We start with an 84-residue minibinder of strands and three helices, and how it sits on its target is an open question: the prediction gives it no reliable placement. The target is uracil-DNA glycosylase from Mycobacterium bovis, a repair enzyme that removes uracil from DNA. Every structure and binding effect here is computed rather than measured.

The target sequence: MTARPLSELVERGWAAALEPVADQVAHMGQFLRAEIAAGRRYLPAGSNVLRAFTFPFDNVRVLIVGQDPYPTPGHAVGLSFSVAPDVRPWPRSLANIFDEYTADLGYPLPSNGDLTPWAQRGVLLLNRVLTVRPSNPASHRGKGWEAVTECAIRALAARAAPLVAILWGRDASTLKPMLAAGNCVAIESPHPSPLSASRGFFGSRPFSRANELLVGMGAEPIDWRLP

The starting design: MPEIVELEVGGRTYRIDADDIKGHVLILIEQLPAAGEEEIKSIDRIIEYLERNFDEFAKNPERERLVRELIEMLKEYRRRLERR

In silico complex, binder last:
Amino acid sequence: MTARPLSELVERGWAAALEPVADQVAHMGQFLRAEIAAGRRYLPAGSNVLRAFTFPFDNVRVLIVGQDPYPTPGHAVGLSFSVAPDVRPWPRSLANIFDEYTADLGYPLPSNGDLTPWAQRGVLLLNRVLTVRPSNPASHRGKGWEAVTECAIRALAARAAPLVAILWGRDASTLKPMLAAGNCVAIESPHPSPLSASRGFFGSRPFSRANELLVGMGAEPIDWRLP
Amino acid sequence: MPEIVELEVGGRTYRIDADDIKGHVLILIEQLPAAGEEEIKSIDRIIEYLERNFDEFAKNPERERLVRELIEMLKEYRRRLERR
């Protein structure tokens, strides 16, 4: 077997947290190699597939869940909703996230769509499904990623540390049972998609509300400022 | 085998599983660049396809409700884009 141990693929705390699904991660590697062998591609780039897990497990204080990577080539970078700094125009949901960011926090519009600073500051930007076939939205649902990301979410909830989960839209709200234990609090709203954002995502103030909840639980707030 | 719909959005062809047309169209709309007239044309093509093939997508009362809701959401979004 050519599978690398998790400790070589992800941050040390995540390697421990994901050990119960190490075989499933290896299976997903086999699935992706089979896709390539069949002449199909996948997104994001292979080095970015597990990128959300390269930031410290013990530092996570906020969870933002996306469902699937962007299917448009050039967009997906391994962190939910994020794009590389040179991507313009922004995907519509990300543009709406930034409109709420400015309204909620009073900061200037970010100079680019790279959300890496949030990940570095304890925000887990996690898609439920970690790969997608280019131009084929949601094409890797049900292929086995869900067991891996469920393990990740349950491991976060099983810590004794505060966690605020930002759940946008109905699909994300189905995660609430995984977050029922421990010091977990959920913020729910409609999805930032242009088709739903005007129905309650705008004005939901998820960033300031997450900080209010964190402080109320005795945790440090997130510095949400992007350059 | 699921029915695949091909939709052109922003000069790129996307393949959508018709069995979850609402979820996949929502994901696709999220990916649209702000292309003005081309975005409106793409939305119009999606609406036309859904309306033309309504009976194929609305096979039971629950799916009929979801497809009608999606068409109305798309028409509302289209109107907002046109007012820009």

We build each mutant on the best design so far, the baseline, and compare the two.

## Mutant 1: Ile29Val/Gln31Leu

In the binder's first helix, we trim an isoleucine and make a glutamine hydrophobic. Neither has an assignable partner. Once Ile29Val/Gln31Leu is in place, the binder is predicted to bind about as before. Its placement stays uncertain, and we keep the starting design.

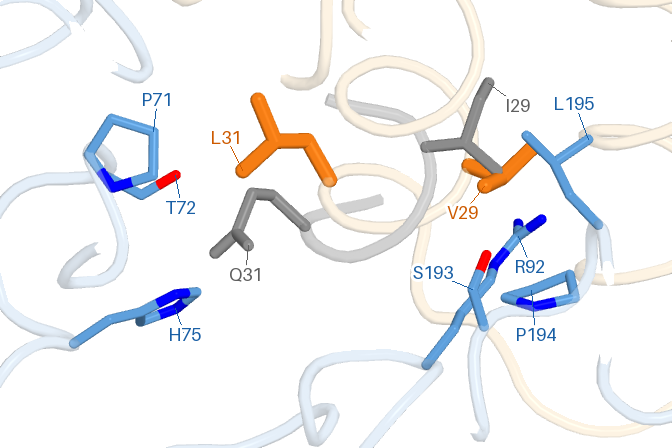
Ile29Val/Gln31Leu, old side chains gray and new ones orange, with target residues including Pro71, Thr72 and Leu195 in blue. The close-ups each come from a single predicted structure, whose polar contacts are dashed; the text counts only contacts that most of the models share.

## Mutant 2: Glu30Leu/Tyr77Arg

Next we remove a charge from helix 1 and add one to helix 3, again without known partners. Evaluating Glu30Leu/Tyr77Arg, we get a looser predicted binder than the baseline. There are no dependable contacts to explain why.

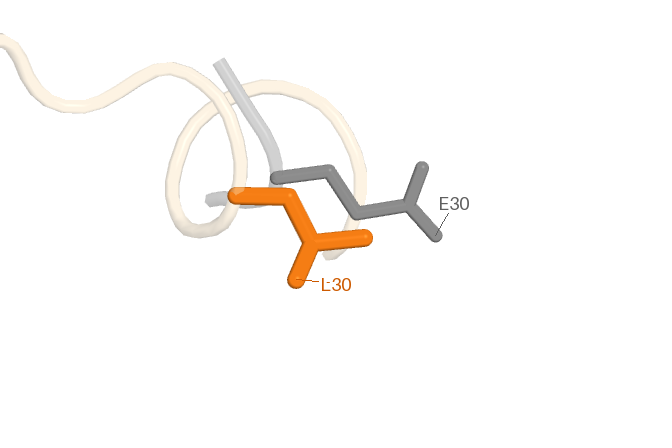
Glu30Leu, with the old binder laid onto the new pose and no target residue near enough to draw.

## Mutant 3: His24Glu/Ala35Ser

Binder helix 1 takes an acid and a loop takes a hydroxyl. We examine binding for His24Glu/Ala35Ser, and the result is a predicted loss. With neither complex settled, we cannot blame either mutation.

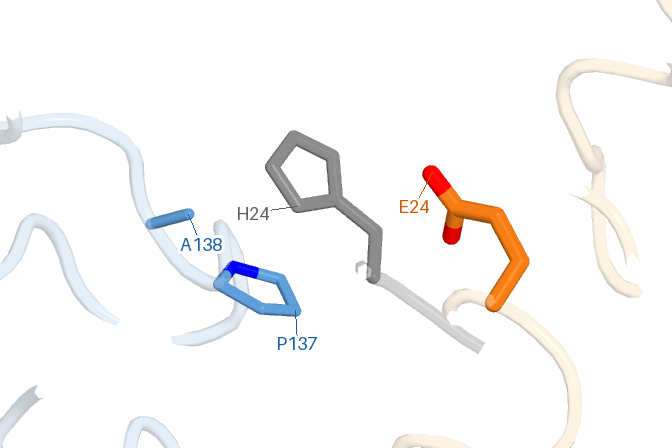
His24Glu beside target Pro137 and Ala138.

## Mutant 4: Leu74Gln

A leucine in binder helix 3, its partners unknown, becomes polar. Here is the call for Leu74Gln: predicted binding is down. The pose is still unclear, but this single mutation suggests that a hydrophobic side chain helps here, in the fold or at the interface.

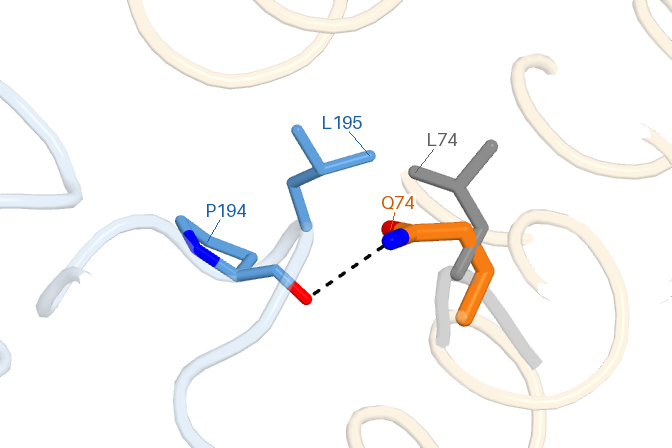
Leu74Gln near target Pro194 and Leu195, with the old binder laid onto the new pose.

## Mutant 5: Tyr14Asn/Ile29Arg

We remove an aromatic ring from binder strand 2 and put a charge in helix 1. With Tyr14Asn/Ile29Arg installed, the binder is expected to hold the target more loosely. Lost hydrophobic surface may matter, though we have no trustworthy geometry to check.

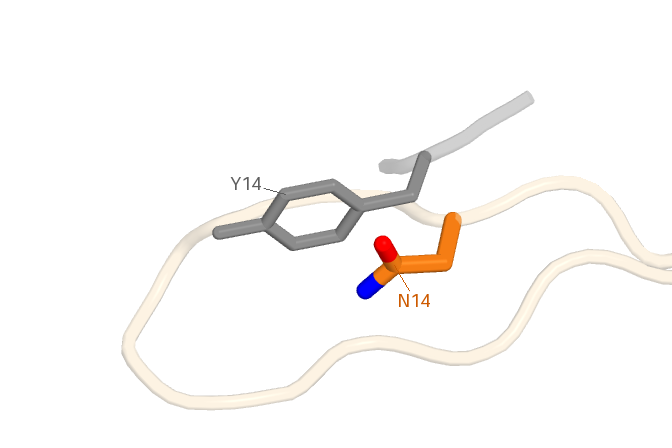
Tyr14Asn, with the old binder overlaid on the new pose and no target residue within drawing range.

## Mutant 6: Pro33Asp

Just after binder helix 1, a proline with no assigned partner becomes an acid. Pro33Asp gives a looser predicted binder than the baseline. The placement remains unresolved; perhaps the loop benefits from proline's rigidity.

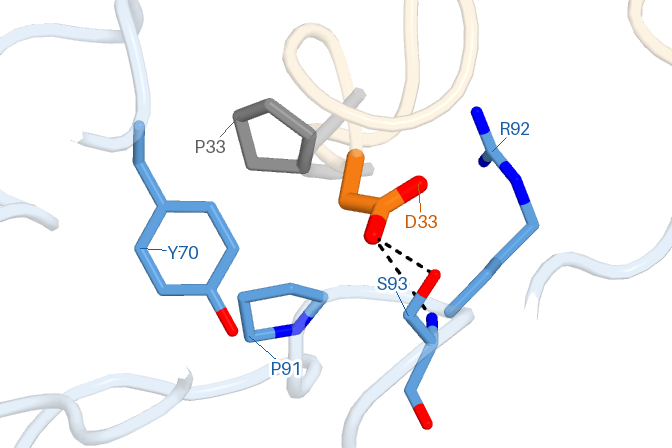
Pro33Asp near target Tyr70, Pro91, Arg92 and Ser93, with the old binder overlaid on the new pose.

## Mutant 7: Glu30Phe/Leu32Arg

Now binder helix 1 receives a bulky ring, and the following loop a positive charge. For Glu30Phe/Leu32Arg, the computed result is a loss in binding. Neither pose is firm enough to suggest a cause.

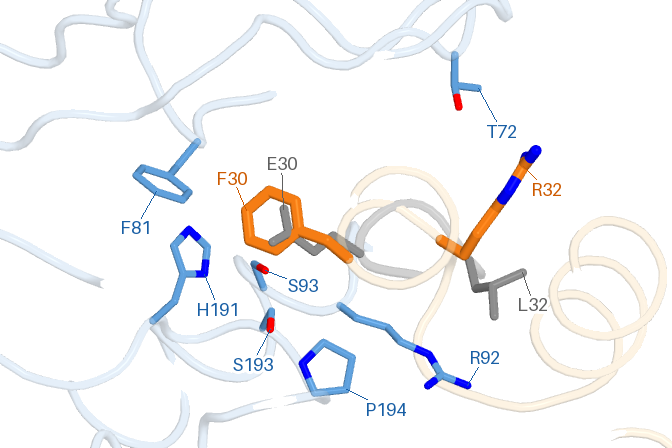
Glu30Phe/Leu32Arg with target residues including Phe81, Arg92, Ser93 and His191.

## Mutant 8: Tyr14Phe/Glu39Ser

Binder strand 2 gives up a hydroxyl, and helix 2 an acid. The call for Tyr14Phe/Glu39Ser: modelled binding is down. Either group could make polar contacts, but we cannot locate any, before or after.

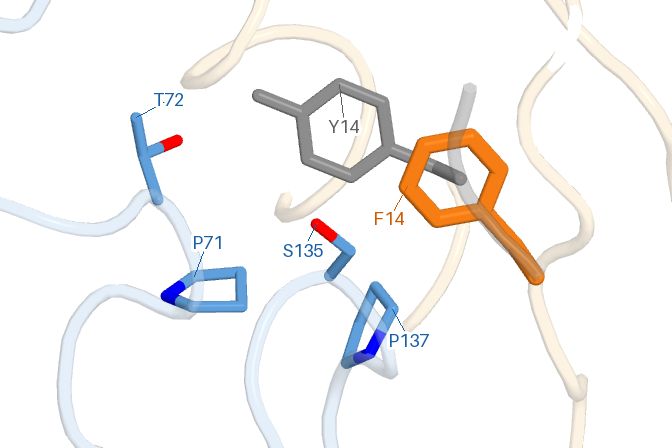
Tyr14Phe with target Pro71, Thr72, Ser135 and Pro137.

## Mutant 9: Arg80Glu

We reverse a charge in binder helix 3, where the arginine has no established partner. Once Arg80Glu is made, the binder is predicted to bind more tightly, and this becomes our baseline.

We now have a credible pose, with binder Glu80 grazing target Ser198. So light a contact hardly explains the gain; removing the positive charge may also help.

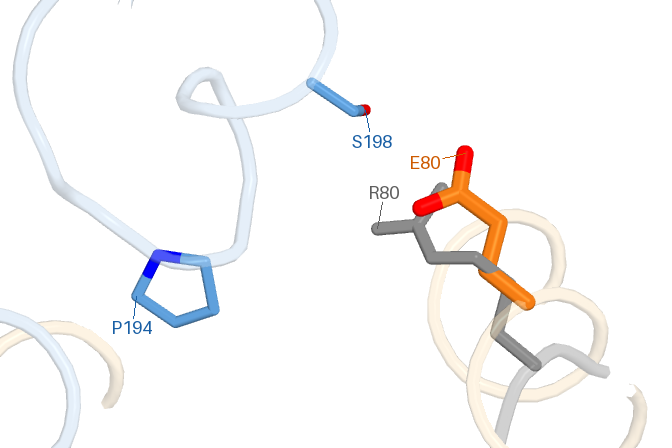
Arg80Glu beside target Pro194 and Ser198.

## Mutant 10: Ile16Val/Ala35Ser

Binder Ile16, in strand 2, rests against target Pro137, while binder Ala35 brushes target Pro89 and Arg92 from its loop. Evaluating Ile16Val/Ala35Ser, we get a far tighter predicted binder, and both mutations carry forward.

The valine only skims target Pro137, while the serine settles against target Pro89. A snugger loop may be responsible, but we cannot separate the mutations, and these small shifts leave the size of the gain unexplained.

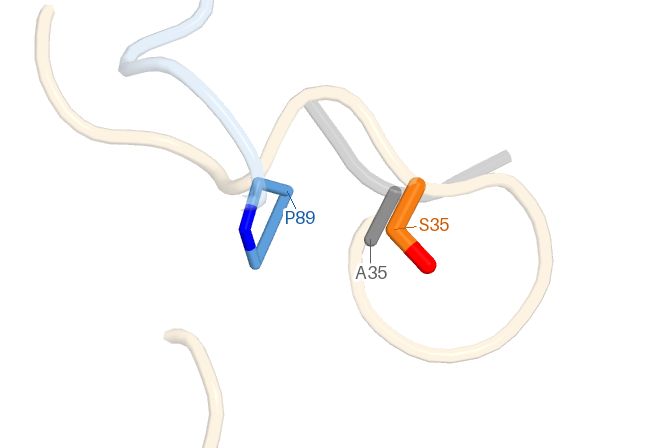
Ala35Ser beside target Pro89.

## Mutant 11: Gln31Lys/Ala34Lys

Binder Gln31 lies against target Tyr70 and Pro71 and hydrogen-bonds to Thr72. Binder Ala34, in the loop, pairs backbones with target Trp90 and touches Arg92. We examine binding for Gln31Lys/Ala34Lys, and the result is a large predicted loss.

The binder no longer has a reliable placement. Two long, positive side chains probably fit poorly in this close-packed region near target Arg92.

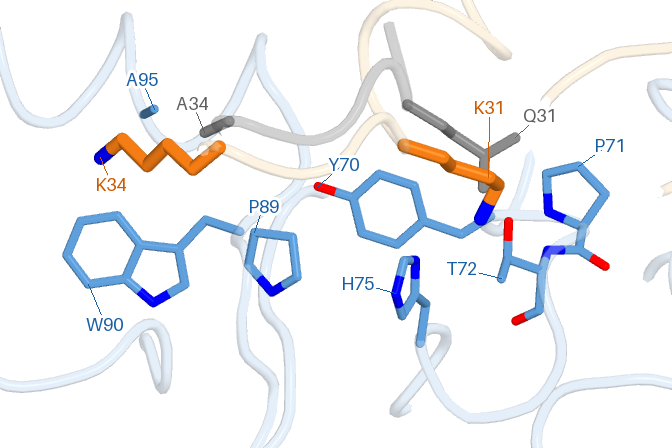
Gln31Lys/Ala34Lys laid onto the earlier pose, with target residues including Tyr70, Pro71, Thr72 and Trp90.

## Mutant 12: Ile29Val/Glu30Ala

In helix 1, binder Ile29 contacts target Pro194 and Leu195. Binder Glu30 leans on target His191 and makes backbone hydrogen bonds with target Arg92 and Ser93. Here is the call for Ile29Val/Glu30Ala: predicted binding is up, giving a new baseline.

The valine keeps target Leu195, and the alanine meets target Ser193 while its backbone bonds twice to Ser93. Binder Val16 also closes onto target Pro137. A small residue at binder position 30 may ease the backbone's approach. That fits the losses with leucine and phenylalanine, although each came with a second mutation.

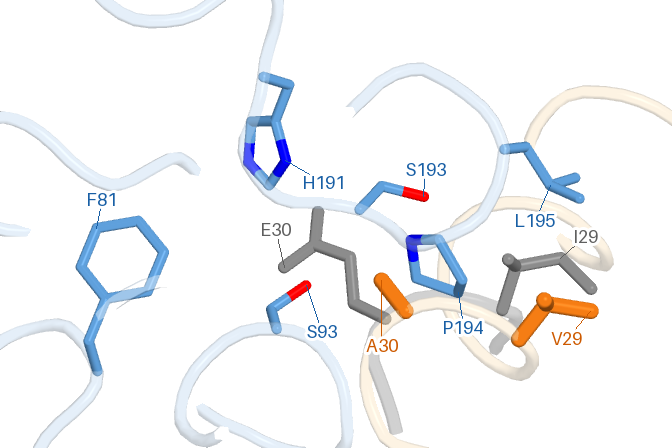
Ile29Val/Glu30Ala with target residues including Ser93, His191, Ser193 and Leu195.

## Mutant 13: Leu26Tyr/Glu39Trp

Binder Leu26, in helix 1, sits against target Leu195, and binder Glu39 forms a salt bridge with target Arg92. With Leu26Tyr/Glu39Trp in place, the binder is predicted to bind far more loosely.

The tyrosine keeps target Leu195, reaches Ser193 and hydrogen-bonds to Ser196, and binder Pro33 gains target His75. But the tryptophan merely rests on target Arg92, binder His24 loses target Pro137, and binder Ile27 loses target Pro71 and Ala138. The new contacts apparently cannot repay the lost charge pair and disturbed packing.

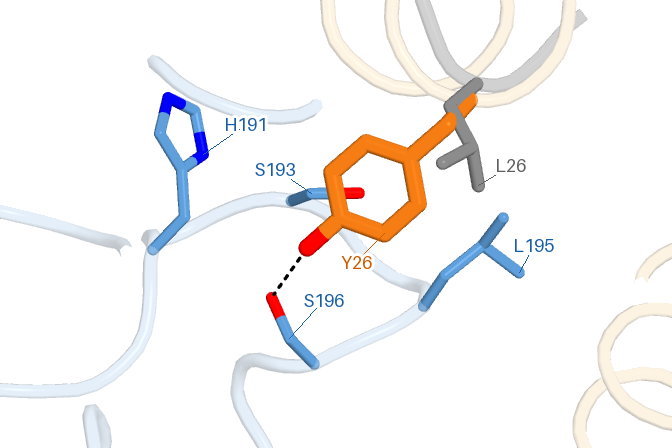
Leu26Tyr with target His191, Ser193, Leu195 and Ser196.

## Mutant 14: Ile27Val/Tyr77Glu

Binder Ile27, in helix 1, nestles among target Pro71, Pro137 and Ala138. Binder Tyr77 covers target Pro194 and Leu195 and hydrogen-bonds to Arg92. Evaluating Ile27Val/Tyr77Glu gives a much looser predicted binder.

The valine retains only target Pro137; the glutamate keeps the packing but loses the hydrogen bond. Binder Leu28 and Ser35 also lose their hold on target Pro137 and Pro89, respectively. Shortening both side chains seems to loosen the wider interface.

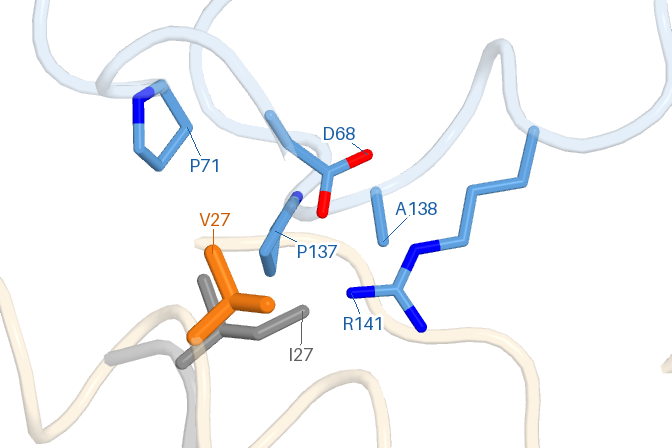
Ile27Val with target Asp68, Pro71, Pro137, Ala138 and Arg141.

## Mutant 15: Arg15Thr/Ile27Val

We pair the same isoleucine trim with a strand 2 mutation. Binder Arg15 pairs backbones with target Ser135, and touches and hydrogen-bonds to target Asn136, but lies near the target's positive Arg133. For Arg15Thr/Ile27Val, the computed result is a loss in binding relative to the baseline.

The threonine keeps the backbone bond and removes the like-charge pairing, but gives up target Asn136. The valine holds target Pro71 and Pro137 yet again loses Ala138. These losses plausibly outweigh a new hydrogen bond from binder His24 to the backbone of target Pro137.

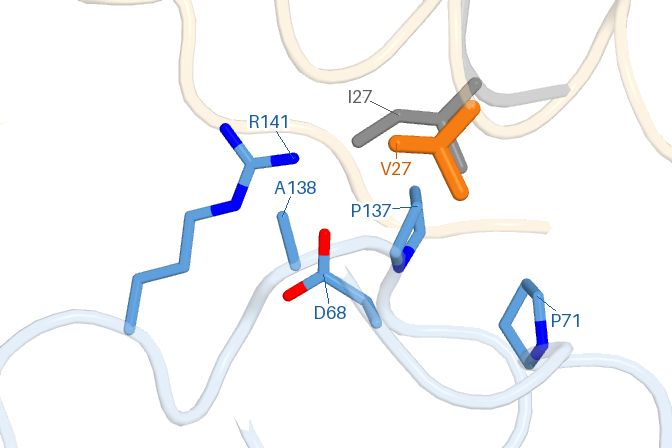
Ile27Val in this mutant, with target Asp68, Pro71, Pro137, Ala138 and Arg141.

## What the target wants

The best design carries Ile16Val/Ile29Val/Glu30Ala/Ala35Ser/Arg80Glu. It has a confidently modelled interface and is predicted to bind far better than the start.

Its sequence: MPEIVELEVGGRTYRVDADDIKGHVLILVAQLPASGEEEIKSIDRIIEYLERNFDEFAKNPERERLVRELIEMLKEYRRELERR

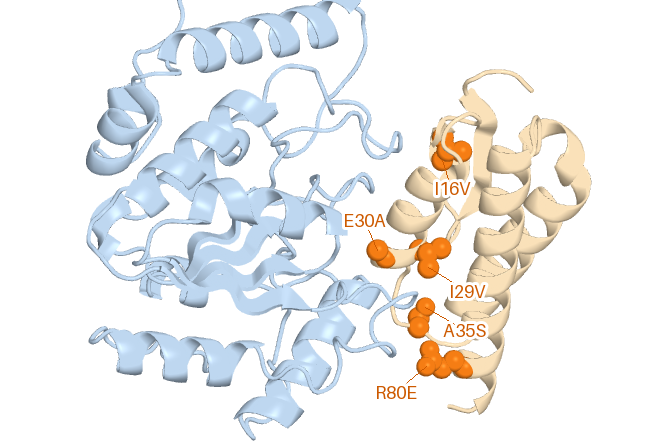
The whole final complex, target pale blue and binder pale orange, with side chains that differ from the start as orange spheres.

The predictions favor hydrophobic cover on two patches of target loop. Binder Leu26, Val29, Met73, Leu74 and Tyr77 surround target Leu195. Binder Val16, His24, Ile27 and Leu28 gather on target Pro137, with isoleucine at 27 reaching further than valine.

They also favor a close backbone approach to target Trp90, Arg92 and Ser93, with small residues at binder positions 30, 34 and 35 and proline at 33. Polar links complete the interface: binder Tyr14 and Gln31 to target Thr72, binder Arg15 to target Asn136, binder Glu39 and Tyr77 to target Arg92, and binder Glu80 to target Ser198.

Single mutants argue against aspartate at binder position 33, glutamine at 74 and arginine at 80. More tentatively, because the mutations came in pairs, the predictions favor avoiding lysines at 31 and 34, bulky rings at 26, 30 and 39, and shorter side chains at 15, 27 and 77.